# Side-chain requirements of a minibinder against a bacterial antidote protein

Target, a bacterial addiction module antidote protein: MDESRFRVFDAAEFLDSEEAIAAYVSDAMQDADPDRLLTALATVARARGMSRLAEATGLGRESLYKALRPGAKPRFDTILRIMKGLDIRLQATVMP

Starting design, a 66-residue minibinder: QLSILEKLYNEAKEIAEKYKDTLDPKELAKKIEEYFKKNKSLSPSQKFLAKRIAKYFLDFLEELKQ

Co-folded model of the target and the binder:
Amino acid sequence: MDESRFRVFDAAEFLDSEEAIAAYVSDAMQDADPDRLLTALATVARARGMSRLAEATGLGRESLYKALRPGAKPRFDTILRIMKGLDIRLQATVMP
Amino acid sequence: QLSILEKLYNEAKEIAEKYKDTLDPKELAKKIEEYFKKNKSLSPSQKFLAKRIAKYFLDFLEELKQ
């Protein structure tokens, strides 16, 4: 196999379905660290296209960038709108 | 600061490089999947992502075969 054909890592290659996006966001939520969630959502937004997400959520692109920066404190309804725009939904599960 | 996706990708890439001369694409993808399946510390979400990565390597390598 030609090692020169292995591409540099690109998250967009793997965040191309709602199922993959849900798995990635779910993993980021395993910690109680909101910055991990913000970082994951920012990665997904860039991979799917910021303009596409802006249209789906009804938020401006700059509002999305600001909401998803490290250290941001977005309102929770903003997070719910972003997740809906990504076609994913939060679900609570019982811990054994 | 590597994301979980990049970490899993790099592990799969190392396996692909190791077996590139001895396994065909389907066997190589199976080797990648078995590697991740044996890792008991991966969460269900991480295992899903690992399977997506194994599929990427299968598709990429089969396309090169054409």

The site on the target combines a loop bearing Arg5, Phe6, Arg7 and Phe9 with a helical surface that includes Phe14, Ala23, Tyr24 and Asp27. The binder meets it with its first and third helices. All structures and binding outcomes here are computational predictions, and none comes from an assay. Each variant is built on, and compared with, the best design so far, called the baseline. Substitutions are always in the binder.

## 1. Position 4

The first variant has leucine in place of Ile4, which rests against the target's Tyr24 and Asp27. The predicted verdict is destabilizing for binding. Leucine reaches only Asp27, suggesting that moving the side chain's branch point sacrifices the aromatic contact without compensation.

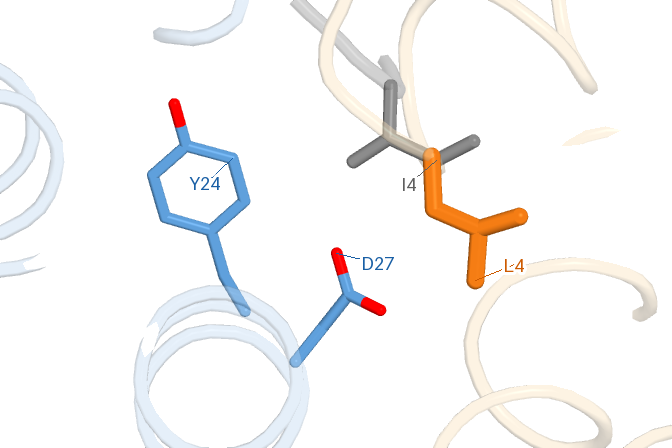
Leucine in place of Ile4 beside target Tyr24 and Asp27, with the old side chain gray, the new one orange and target residues blue. These views use one predicted model apiece and draw its polar contacts as dashes; only those that persist from model to model count as bonds in the text.

## 2. Positions 5 and 9

Phenylalanine replaces Leu5, which touches target Phe9, Phe14, Leu15 and Tyr24. Methionine replaces Tyr9, which contacts target Phe9 and Phe14 and hydrogen-bonds to the Arg7 backbone. With both substitutions, binding is predicted to be far poorer. No reliable complex emerges; crowding at position 5 or the missing hydroxyl could be responsible.

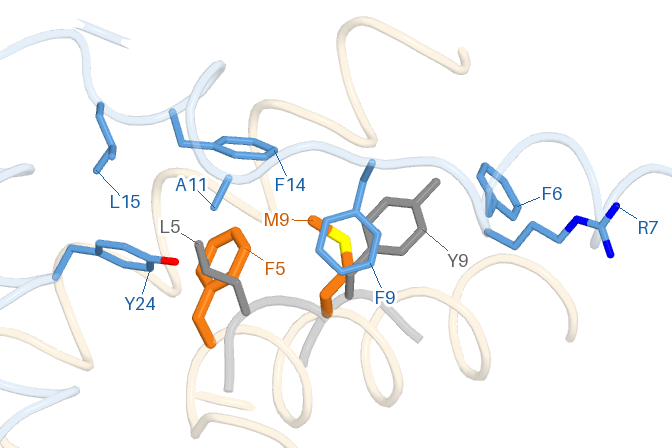
Phenylalanine at 5 and methionine at 9, near target Arg7, Phe9, Phe14 and Tyr24.

## 3. Position 64

Here methionine stands in place of Leu64, which lies against target Arg5. The variant is predicted to bind about as strongly, and the baseline stays. Methionine finds no consistent partner, so this contact probably contributes little.

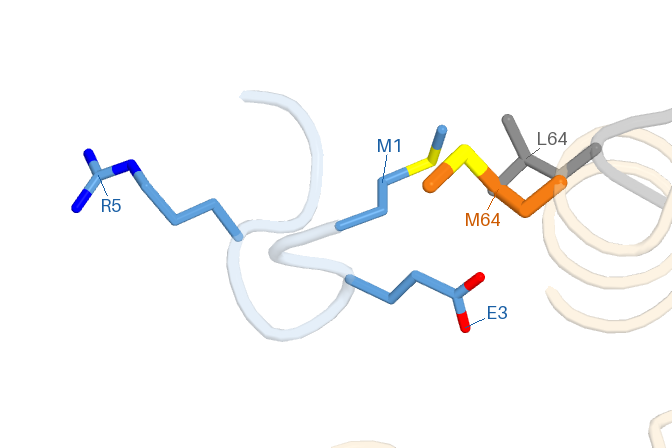
Methionine in place of Leu64, near target Met1, Glu3 and Arg5.

## 4. Position 4

Methionine takes the place of Ile4, the neighbor of target Tyr24 and Asp27. Relative to the baseline, this seems to disfavor complex formation in the model. Like leucine, methionine keeps only Asp27, and the contacts gained elsewhere apparently do not make up for Tyr24.

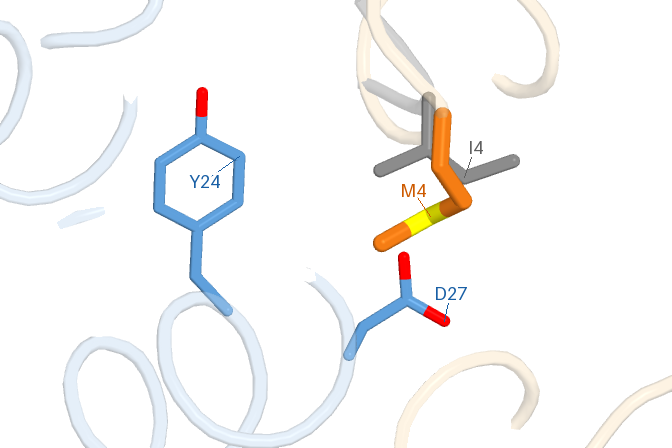
Methionine in place of Ile4, beside target Tyr24 and Asp27.

## 5. Positions 6 and 53

This variant has arginine in place of Glu6, which touches target Phe9, and leucine in place of Ile53, which touches target Phe14. The pair is computed to destabilize binding. Both contacts persist, leaving the decline unexplained and attributable to neither substitution alone.

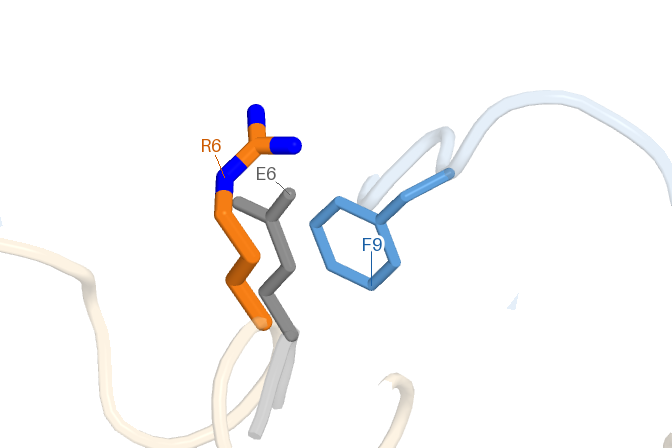
Arginine in place of Glu6, beside target Phe9.

## 6. Position 49

Leu49 sits against target Ala23 and Tyr24. If alanine is put in its place, binding is expected to be much poorer. The binder no longer docks convincingly, probably because a methyl group cannot fill the hydrophobic space that leucine occupies.

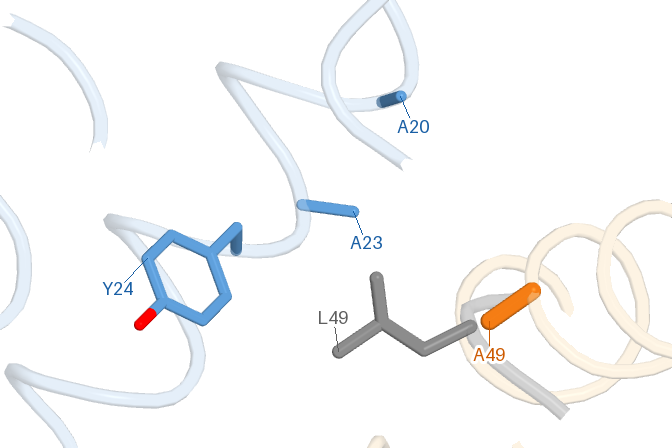
Alanine in place of Leu49, near target Ala20, Ala23 and Tyr24.

## 7. Positions 6 and 53

Valine replaces Glu6, beside target Phe9, and leucine again replaces Ile53, beside target Phe14. This variant is predicted to bind far less strongly, with no dependable binding mode. It differs from variant 5 only at position 6, where valine's weak helix propensity may explain the steeper fall.

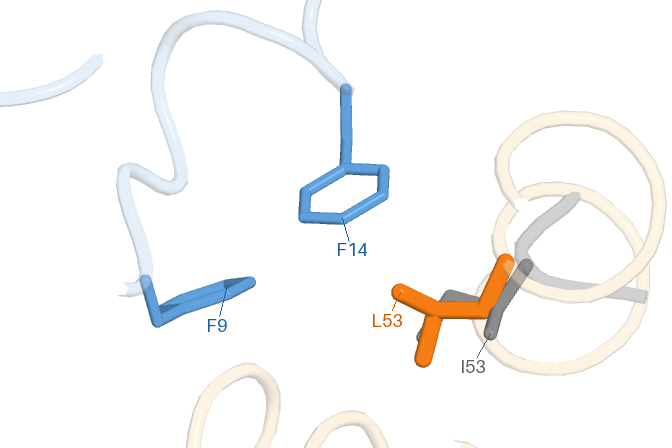
Leucine in place of Ile53, near target Phe9 and Phe14.

## 8. Positions 28 and 57

Phenylalanine goes in place of Leu28, a second-helix residue without regular target contact, and tyrosine in place of Phe57, which meets target Phe6. Together they appear to disfavor the modelled complex heavily, leaving its arrangement uncertain. Extra bulk could disturb the binder's fold, or the hydroxyl could intrude on nonpolar packing.

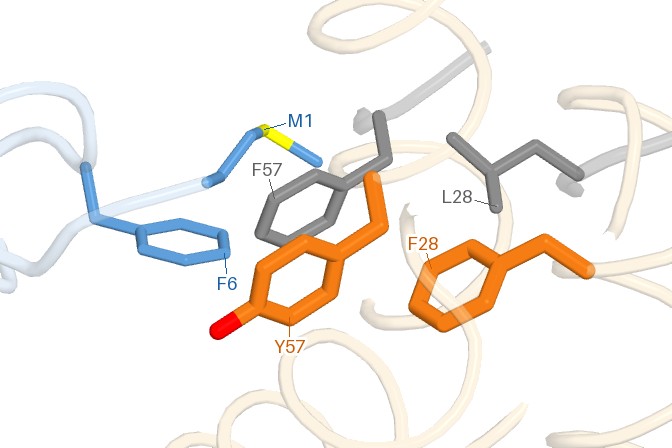
Tyrosine at 57 and phenylalanine at 28, with target Met1 and Phe6.

## 9. Positions 4 and 53

This variant puts serine in place of Ile4, against target Tyr24 and Asp27, and valine in place of Ile53, against target Phe14. The predicted verdict is stabilizing for binding, and it becomes the baseline. Serine gives up Tyr24 but hydrogen-bonds to Asp27, which the leucine and methionine side chains cannot do, while valine retains Phe14. That bond is a plausible benefit, although neither substitution is tested alone.

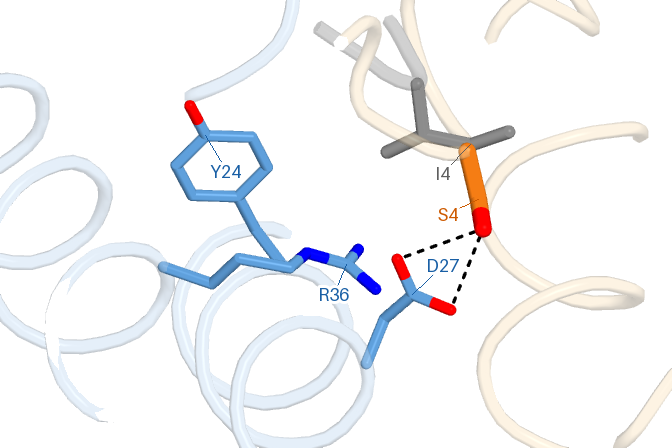
Serine in place of Ile4, near target Tyr24, Asp27 and Arg36.

## 10. Positions 45 and 52

Asparagine replaces Ser45, which touches target Ala23 and Asp27. Lysine replaces Arg52, which contacts target Phe14, hydrogen-bonds to the Glu13 backbone and forms a salt bridge with Asp16. With both, predicted binding is comparable, and the baseline stands. Asparagine keeps Ala23, and lysine keeps Phe14 and the salt bridge. The lost contacts may be minor, or offset by a new hydrogen bond from the binder's Leu2 backbone to target Arg36.

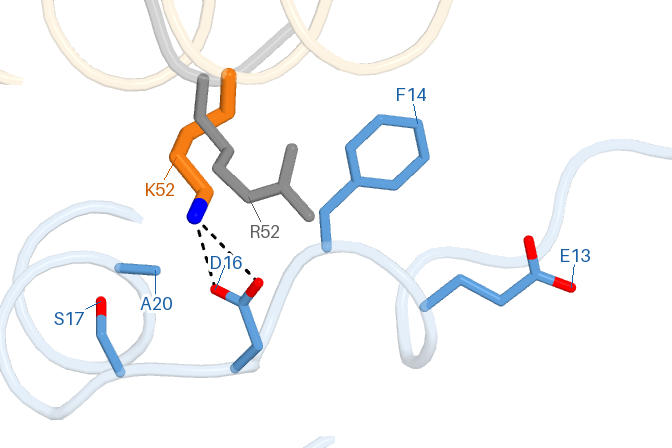
Lysine in place of Arg52, near target Glu13, Phe14 and Asp16.

## 11. Position 20

Valine goes in place of Lys20, a loop residue with no lasting target contact. The variant is predicted to bind more strongly and is carried forward as the baseline. Valine settles against target Phe6, while the binder's Asp21 gains a salt bridge, and Phe60 a contact, with target Arg5. A compact nonpolar group probably helps enclose the Phe6 ring, and removing a positive charge may ease the approach of Arg5.

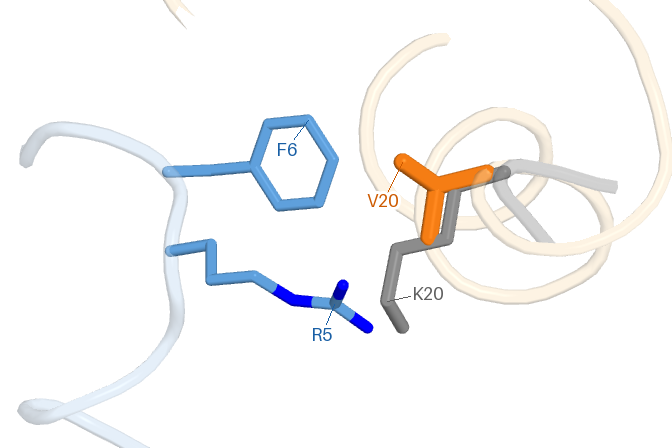
Valine in place of Lys20, beside target Arg5 and Phe6.

## 12. Position 45

Asparagine alone now stands in place of Ser45, next to target Ala23 and Asp27. Modelled complex formation seems essentially unaffected, so serine stays. Only the Ala23 contact remains, suggesting that this position need not reach Asp27.

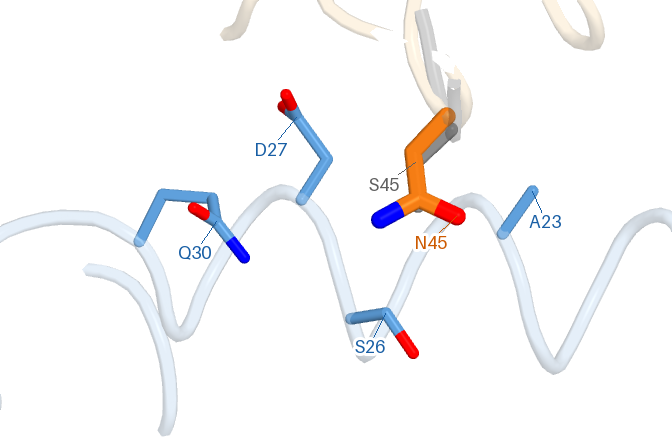
Asparagine in place of Ser45, near target Ala23 and Asp27.

## 13. Position 52

Lysine alone replaces Arg52, the partner of target Glu13, Phe14 and Asp16. The computed verdict is neutral for binding, and arginine is retained. Lysine loses the Glu13 backbone bond but preserves Phe14 and the Asp16 salt bridge, and adds target Ala20. A positive charge on a long chain appears sufficient.

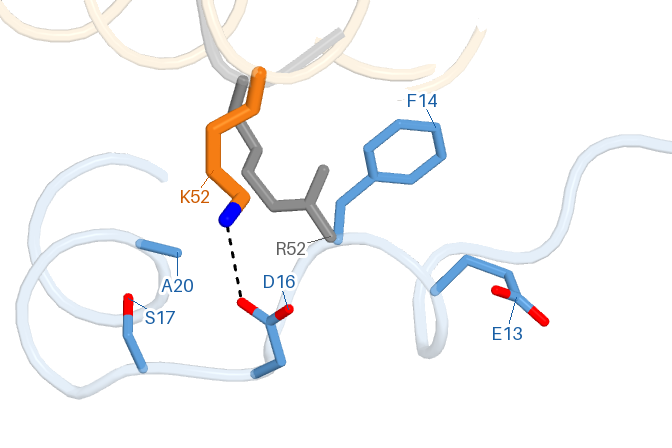
Lysine in place of Arg52, near target Phe14, Asp16 and Ala20.

## 14. Position 9

Tyr9 bonds to the target's Arg7 backbone and nestles against its Phe9 and Phe14. If glutamate takes its place, binding is expected to be far poorer. No credible complex forms, likely because a carboxylate is costly to bury among aromatic rings and cannot reproduce tyrosine's packing.

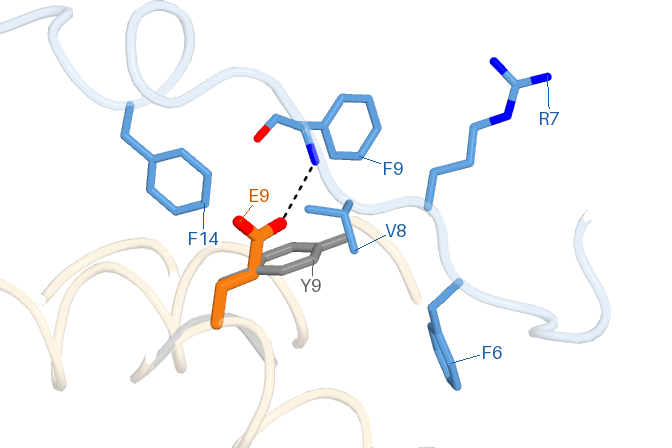
Glutamate in place of Tyr9, near target Arg7, Phe9 and Phe14.

## 15. Positions 2 and 60

Proline replaces Leu2, which has no stable target contact, and glutamine replaces Phe60, which spans target Arg5, Phe6 and Arg7. This variant is predicted to bind less strongly. Glutamine keeps Phe6 and Arg7, adding a hydrogen bond to the Arg7 backbone, but loses Arg5. Polar gains here and elsewhere may not repay the lost ring, though proline, still without a partner, could share responsibility.

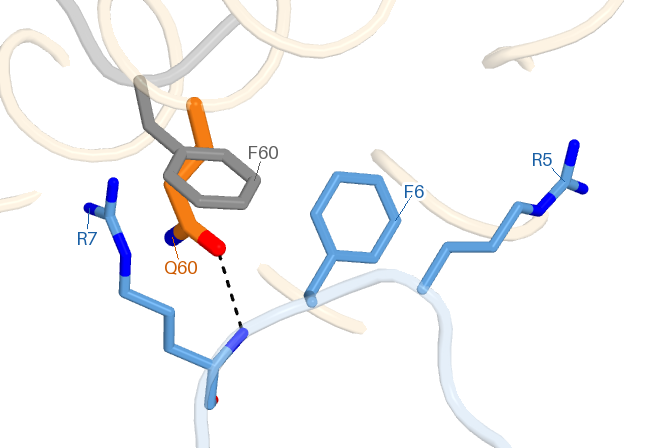
Glutamine in place of Phe60, beside target Arg5, Phe6 and Arg7.

## 16. Position 16

Isoleucine goes in place of Ala16, which touches target Phe6. Relative to the baseline, it seems to disfavor the modelled complex. Isoleucine still meets Phe6, but the binder's Val20 no longer does, and Asp21 and Phe60 lose target Arg5. Despite new salt bridges elsewhere, the added bulk probably displaces this target loop unfavorably.

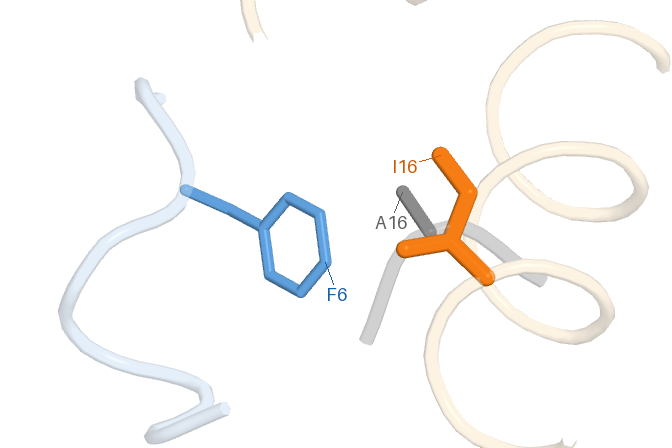
Isoleucine in place of Ala16, beside target Phe6.

## 17. Positions 52 and 56

Lysine replaces Arg52, by target Glu13, Phe14 and Asp16, and asparagine replaces Tyr56, which leans on target Phe14. The predicted effect is destabilizing for binding. Lysine makes the same contacts as in variant 13, where it is neutral, so asparagine is implicated. It still touches Phe14 but presumably covers it less well than an aromatic ring.

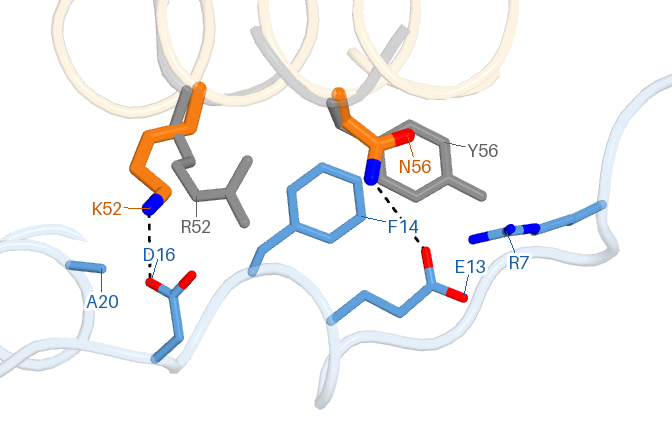
Lysine at 52 and asparagine at 56, near target Glu13, Phe14 and Asp16.

## 18. Position 16

Ala16 borders target Phe6. With asparagine in its place, binding is predicted to be poorer. Asparagine makes no sustained contact, and the binder's Glu17 and Val20 both lose Phe6. As with isoleucine, a larger side chain seems to disrupt its neighbors' packing.

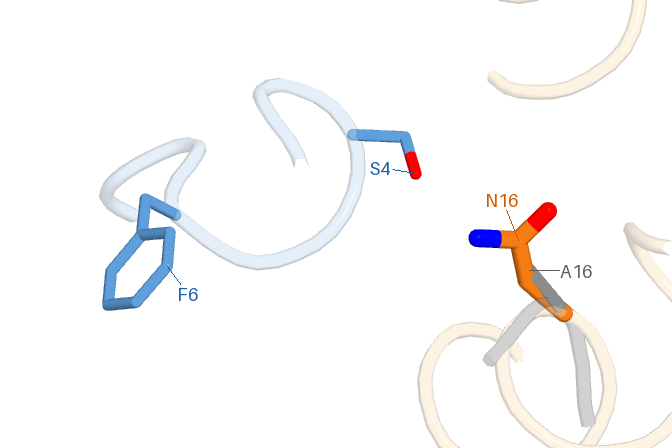
Asparagine in place of Ala16, near target Ser4 and Phe6.

## What the target asks of a binder

The best design is variant 11, carrying Ser4, Val20 and Val53. Its interface is modelled with confidence, and it is predicted to bind far better than the starting design.

Final design: QLSSLEKLYNEAKEIAEKYVDTLDPKELAKKIEEYFKKNKSLSPSQKFLAKRVAKYFLDFLEELKQ

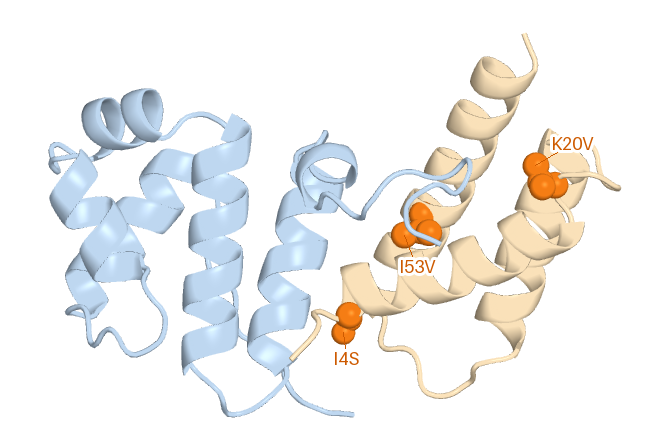
The final complex, with the target pale blue, the binder pale orange and the side chains that differ from the start as orange spheres.

The predictions favor close nonpolar packing around the target's aromatic residues. Single substitutions point to the binder's Tyr9, against target Phe9 and Phe14, and Leu49, against target Ala23 and Tyr24, as anchors. Tyr56 also appears valuable over target Phe14. Around target Phe6, a small residue at binder position 16 and valine at 20 are favored. Leu5, Phe57 and Phe60 seem worth keeping, although each is altered only in combination.

Among polar contacts, the predictions favor serine at binder position 4 facing target Asp27, at least alongside Val53. They accept arginine or lysine at 52 opposite target Asp16, and modest changes at 45 and 64. They disfavor a negative charge at 9, truncation at 49, added bulk at 16, a small polar residue at 56, and leucine or methionine at 4.